Designing a minibinder for an Nlp family transcriptional regulator from Pseudovibrio

The binder covers a mostly helical surface of this Pseudovibrio regulator, where exposed nonpolar side chains lie among charged ones and short stretches of loop. The binder, 83 residues long, meets it with its second and third helices. All structures and outcomes here come from computation, and none from measurement.

Target sequence: MTHTREDDMDSAEILFLLRKAGRSYAFVDRTYTLPKGTAVNTARQPHPRGEQALAKVLGLSPLNIWPSRYDASTGERLSPQPLENYRTQRILAQRQNVTPDLTCEAAA

Starting binder: DELDKMYESLLRKKERYKDYDDIVYDLDAVIDEMEKFMRKRERGELSEAGYSFAVELYEAFLAWLAEYKEENGIEDSEEEEEE

At the start, the binder's third helix lies against the target's Ala12, Leu15, Phe16 and Arg19. Its second helix runs from the target's Ser11, past the Ser24 loop, to Arg30 and Lys36. Both chains have a Tyr25 and a Lys36. Edits always refer to the binder, and each round starts from the best design so far.

With Y25Q, A29L, E56K and L57W, the binder is predicted to bind far less tightly. The binder's Tyr25 originally lies against the target's Tyr25, Ala26, Lys36 and Val40 and hydrogen bonds to Asp29 and the Gly37 backbone. That ring goes, while larger side chains may crowd positions 29 and 57. No reliable pose emerges to separate these effects.

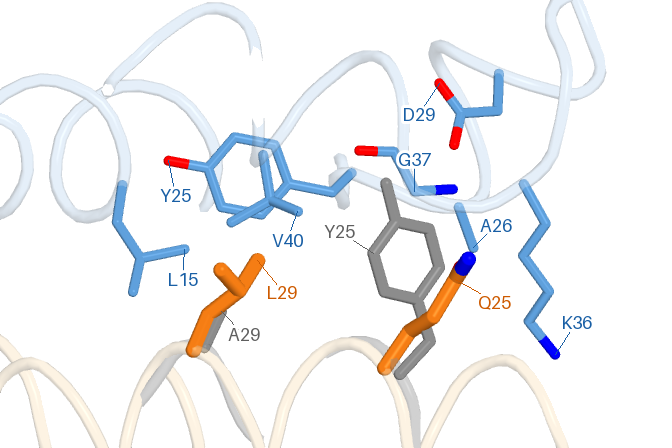
Y25Q and A29L overlaid on the earlier pose near the target's Tyr25, Asp29 and Val40, with old side chains gray, new ones orange and target residues blue. In every panel, a dashed line is a polar contact in that particular model; a bond that most other predictions lack is treated as absent in the text.

The Y25M, E33M, E56K and L57Q variant is expected to bind much less strongly. Methionine cannot reproduce the hydrogen bonds from the binder's Glu33 to the target's Ser11 and Ala12 backbone, and glutamine puts a polar group against the target's Leu15 and Phe16. Either could matter, but the variant has no dependable placement.

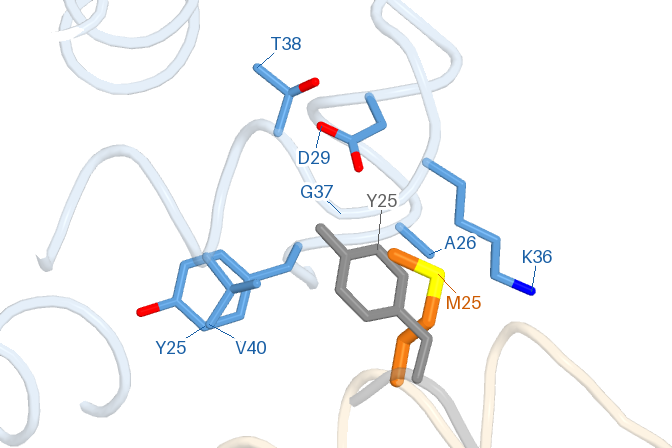
Y25M overlaid on the earlier pose near the target's Tyr25, Asp29 and Lys36.

Following Y25I, D26T, E56T and W64L, the target is expected to be bound far more weakly. The binder's Asp26 forms a salt bridge with the target's Arg19 and accepts backbone hydrogen bonds from its Tyr25 and Ala26, while the binder's Trp64 covers Arg19 and Ser24. The edits remove both charge and aromatic surface here, and the pose becomes uncertain.

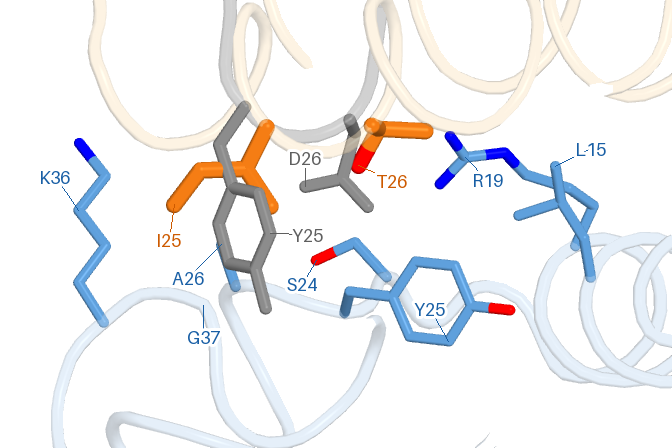
Y25I and D26T overlaid on the earlier pose near the target's Arg19, Ser24 and Tyr25.

Next comes D22L alone, and predicted binding worsens sharply. The binder's Asp22 rests on the target's Ala26 and pairs with Arg30. Leucine cannot make that salt bridge, which plausibly explains why no convincing complex forms.

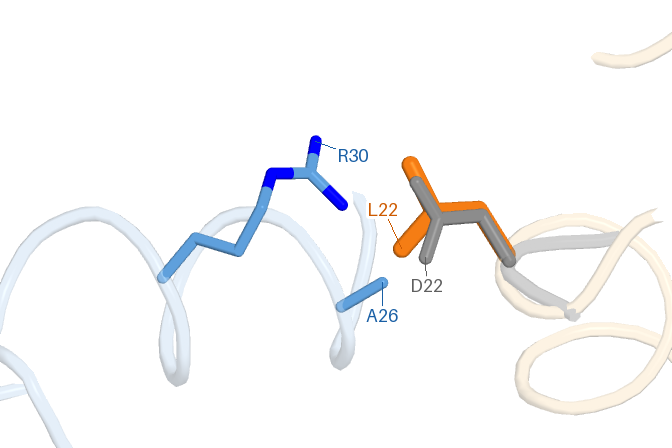
D22L overlaid on the earlier pose beside the target's Ala26 and Arg30.

The modelled effect of D22F, Y25K, E33R and W64Y on binding is a large reduction. The partner for the target's Arg30 disappears again, and positive charges arrive near its Lys36 and Ser11. Without a trustworthy pose, no single cause stands out.

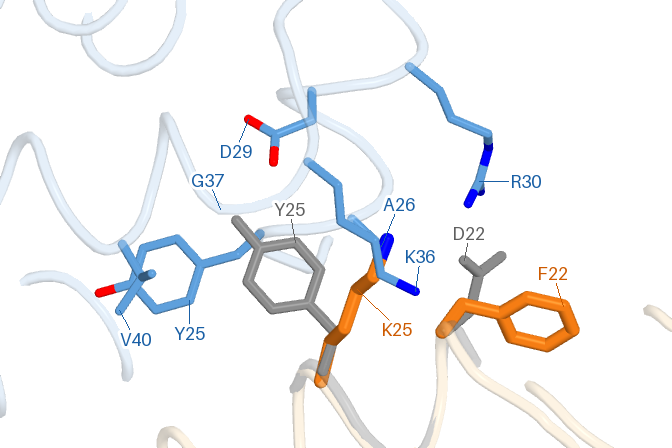
Y25K and D22F overlaid on the earlier pose near the target's Asp29, Arg30 and Lys36.

With E33D, K36E, F53I and F61N, the binder is modelled as binding far less tightly. Both binder residues that hydrogen bond to the target's Ser11 change, and the binder loses the Phe53 ring that covers the target's Ala12, Glu13 and Phe16. The new contacts cannot be established.

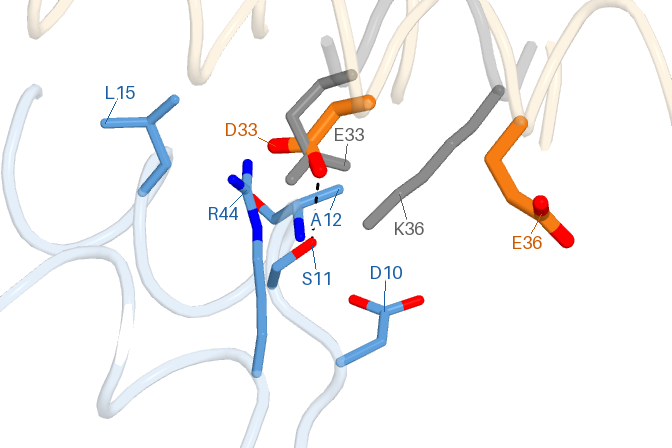
E33D and K36E near the target's Asp10, Ser11 and Arg44.

The E33V variant is predicted to bind much less strongly. The binder's Glu33 sits near the target's Asp10, so removing its charge might seem helpful. Valine, however, keeps only the contact with Ala12. The lost hydrogen bonds at the start of this target helix seem to outweigh any relief from repulsion.

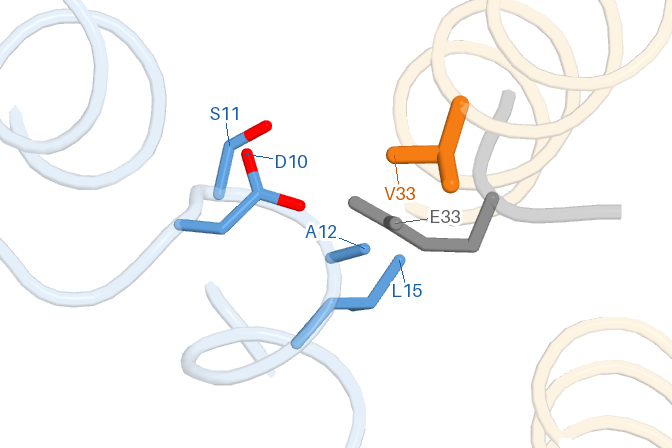
E33V beside the target's Asp10, Ser11 and Ala12.

Following L57F, the target is expected to be bound better. Leucine in this third-helix position touches the target's Leu15 and Phe16, and phenylalanine reaches Ala12 as well. Fuller coverage of the nonpolar patch may explain the gain, and the edit is carried forward.

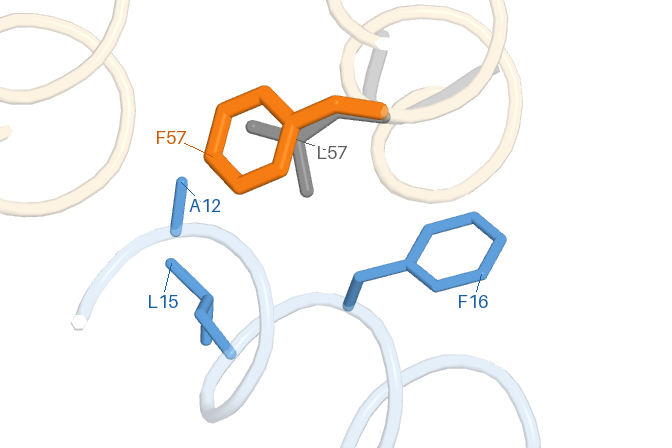
L57F against the target's Ala12, Leu15 and Phe16.

The next round combines D26E, V30Y, D32E and E45G, and computed binding worsens. The binder's Tyr30 settles on the target's Leu15, and its Glu32 adds a salt bridge to Arg87 alongside the existing one to Arg44. However, position 26 loses its salt bridge to the target's Arg19, and the binder's Phe57 leaves Phe16. Those losses may dominate, though no edit is isolated.

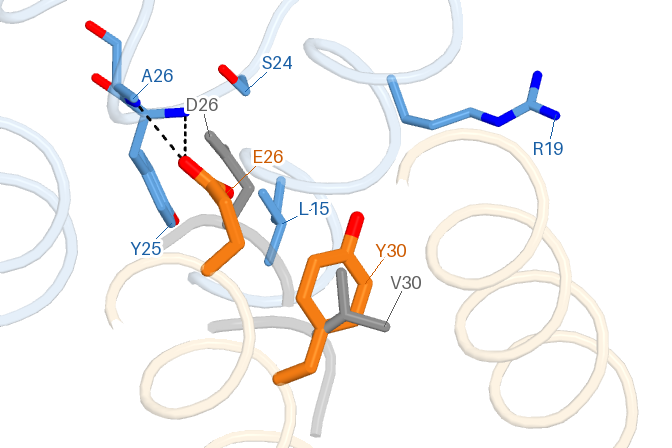
D26E and V30Y near the target's Leu15, Arg19 and Ser24.

The predicted effect of E33I on binding is a large reduction. Like valine, isoleucine has no side-chain group to hydrogen bond with the target's Ser11, and this variant finds no reliable pose.

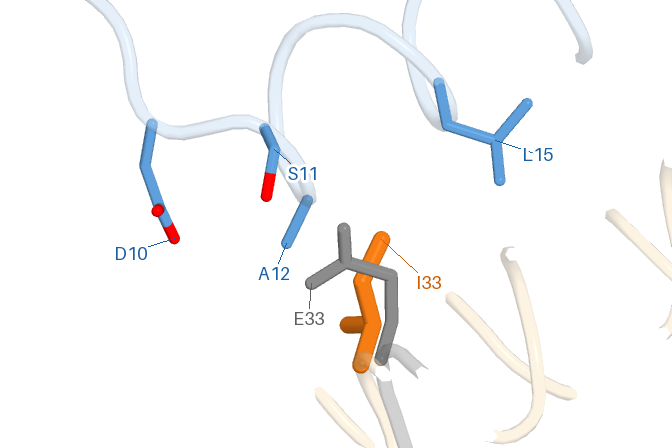
E33I near the target's Asp10, Ser11 and Ala12.

With V30Q, E42D, F57L and E78D, the binder is predicted to bind more tightly, and this becomes the best design so far. The restored Leu57 now touches the target's Ala12, Leu15 and Phe16, just as phenylalanine did. The binder's Gln30 only grazes the target's Leu15 and Arg19, and positions 42 and 78 make no lasting contact. The contacts do not explain the gain.

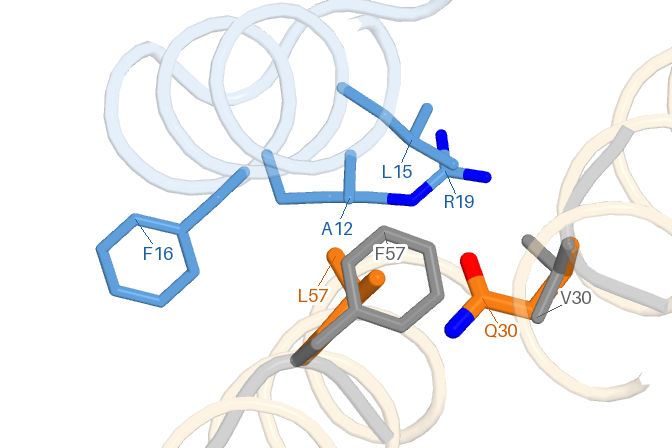
F57L and V30Q near the target's Ala12, Leu15, Phe16 and Arg19.

The D22M, K36Q, F53R and A60W variant is predicted to bind much less strongly. It gives up the salt bridge to the target's Arg30, puts a charge beside Phe16, and introduces tryptophan where a small alanine fits against Phe16 and Arg19. Crowding is plausible, but the pose is too uncertain to tell.

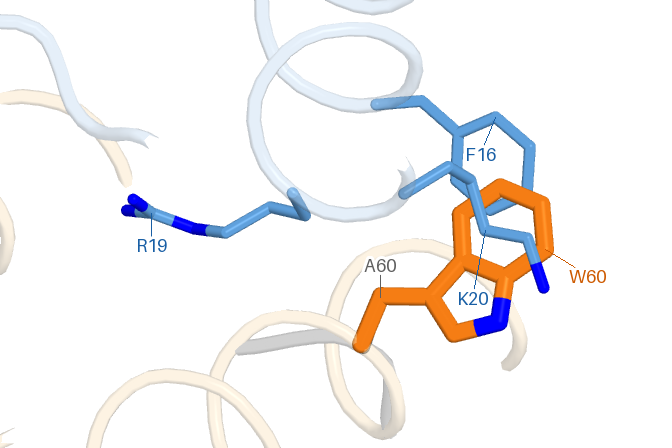
A60W overlaid on the earlier pose near the target's Phe16, Arg19 and Lys20.

Following E33K, the target is expected to be bound far more weakly. Lysine could in principle pair with the target's Asp10, yet no credible complex forms. Ser11 and the start of its helix seem to favor a hydrogen bond acceptor.

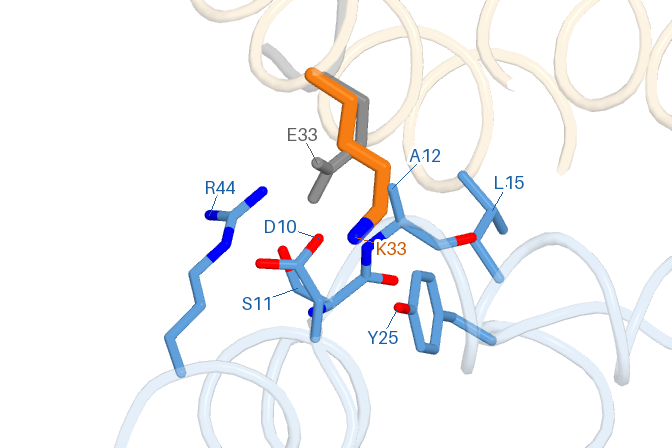
E33K overlaid on the earlier pose near the target's Asp10, Ser11 and Ala12.

Then comes E33L, and modelled binding worsens. Leucine touches the target's Ser11, Ala12 and Leu15, but the hydrogen bonds to Ser11 from both binder positions 33 and 36 disappear. The added packing may be why it suffers less than valine or isoleucine, though it still falls short of glutamate.

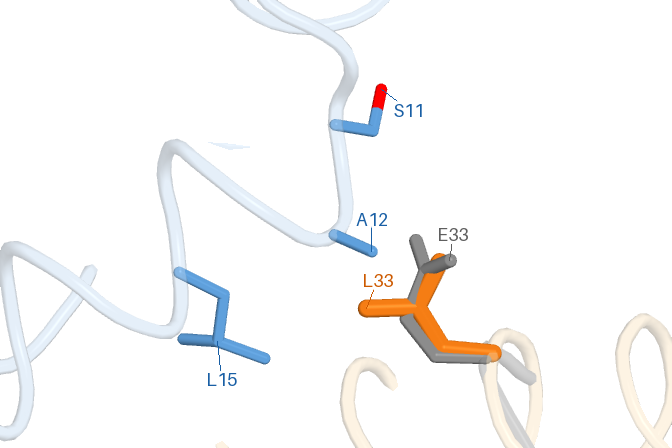
E33L near the target's Ser11, Ala12 and Leu15, with the old binder overlaid on the new pose.

The computed effect of Q30P, E56Y, L57R and A60G on binding is a large reduction. Proline and glycine tend to destabilize helices, and arginine replaces the leucine on the target's nonpolar patch. No dependable pose shows which matters most.

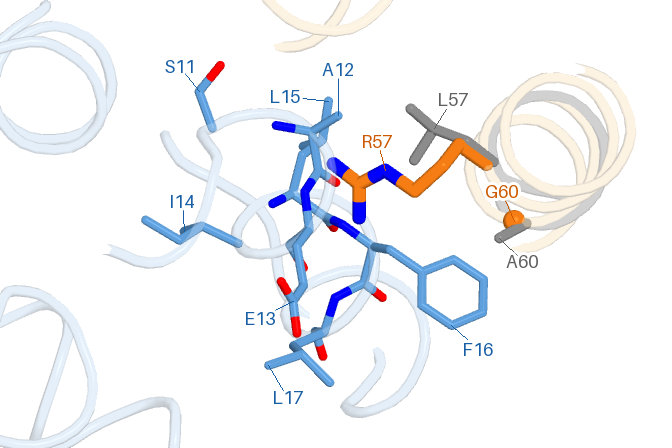
L57R and A60G overlaid on the earlier pose near the target's Ala12, Leu15 and Phe16.

With Y25L, the binder is predicted to bind about as tightly, and the edit is not kept. Leucine retains contact with the target's Tyr25 and Ala26 but gives up tyrosine's hydrogen bonds and its reach to Asp29, Lys36, Gly37 and Val40. Meanwhile the binder's Asp26 regains contact with the target's Tyr25. Those outer contacts appear dispensable, a caution against blaming position 25 for the earlier combined losses.

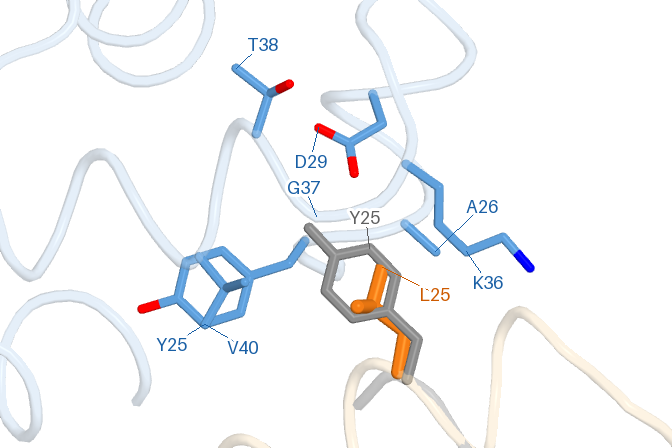
Y25L near the target's Tyr25, Ala26, Asp29 and Val40.

The D26E variant is predicted to bind more strongly, and it is carried forward. Glutamate keeps aspartate's salt bridge to the target's Arg19 and its hydrogen bonds to the Tyr25 and Ala26 backbone, while adding packing against Arg19 and Tyr25. The extra methylene seems to improve the fit. The same edit lacked that salt bridge when it accompanied V30Y and other changes, so its benefit may depend on its neighbors.

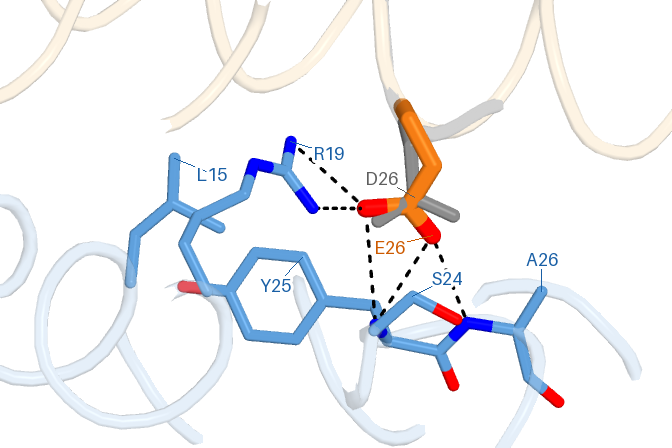
D26E beside the target's Arg19, Ser24, Tyr25 and Ala26.

Following E48R, the target is expected to be bound about as well as by the best design so far. Neither side chain at this third-helix position makes lasting contact with the target, which fits the neutral result. The edit is not kept.

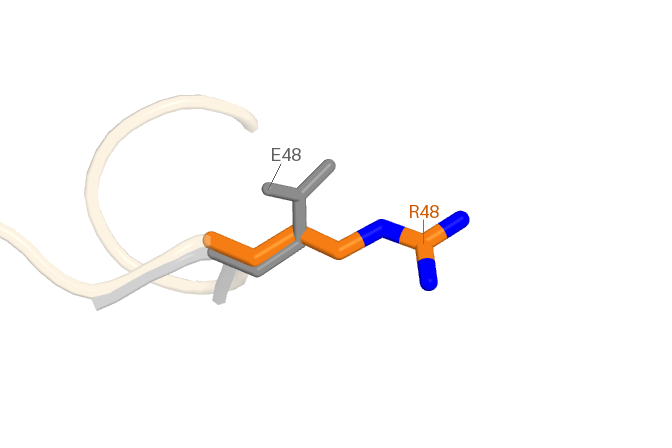
E48R, with no target residue close enough to draw.

The next edits are E26D, D32Q, E33A and E56M, and predicted binding worsens greatly. The binder's Asp26 loses packing on the target's Arg19 and Tyr25, position 32 loses its salt bridge to Arg44, and neither position 33 nor 36 hydrogen bonds to Ser11. New contacts, including the binder's Met56 on the target's Phe16 and its Lys36 paired with Asp10, apparently do not compensate.

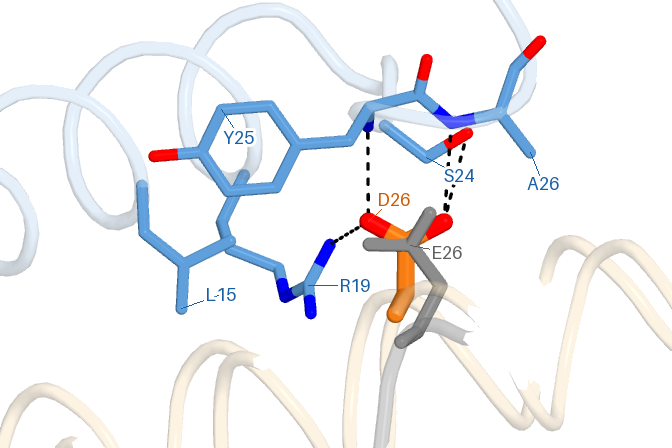
E26D beside the target's Arg19, Ser24, Tyr25 and Ala26.

The best design overall comes from the round that tries D26E alone, and it differs from the start by D26E, V30Q, E42D and E78D. It is predicted to bind far better than the starting binder, with a confidently modelled interface in which its Gln30 also hydrogen bonds to the target's Arg19.

Final binder: DELDKMYESLLRKKERYKDYDDIVYELDAQIDEMEKFMRKRDRGELSEAGYSFAVELYEAFLAWLAEYKEENGIEDSDEEEEE

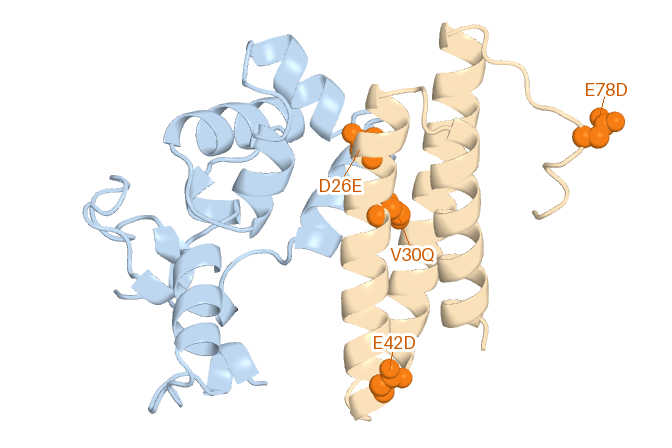
The whole final complex, with the target pale blue, the binder pale orange and side chains that differ from the start shown as orange spheres.

The predictions favor a binder with well-placed acidic side chains along its second helix: Asp22 for the target's Arg30, Glu26 for Arg19 and the nearby backbone, and Glu33 for Ser11. Single edits support each choice, and Glu33 outperforms every replacement tried despite the target's neighboring Asp10. The binder's Asp32 also pairs with the target's Arg44, but is not tested alone. Position 25 accepts tyrosine or leucine against the target's Tyr25 and Ala26.

On the third helix, the predictions favor leucine or phenylalanine at position 57 over the target's Ala12, Leu15 and Phe16. The binder's Phe53, small Ala60, Phe61 and Trp64 extend that cover to the target's Arg19, although they are changed only in combinations. The models argue against trading the acids at 22 and 33 for nonpolar groups or reversing the charge at 33. More tentatively, they discourage charged residues on the nonpolar patch, bulk at position 60, and proline or glycine within the contacting helices.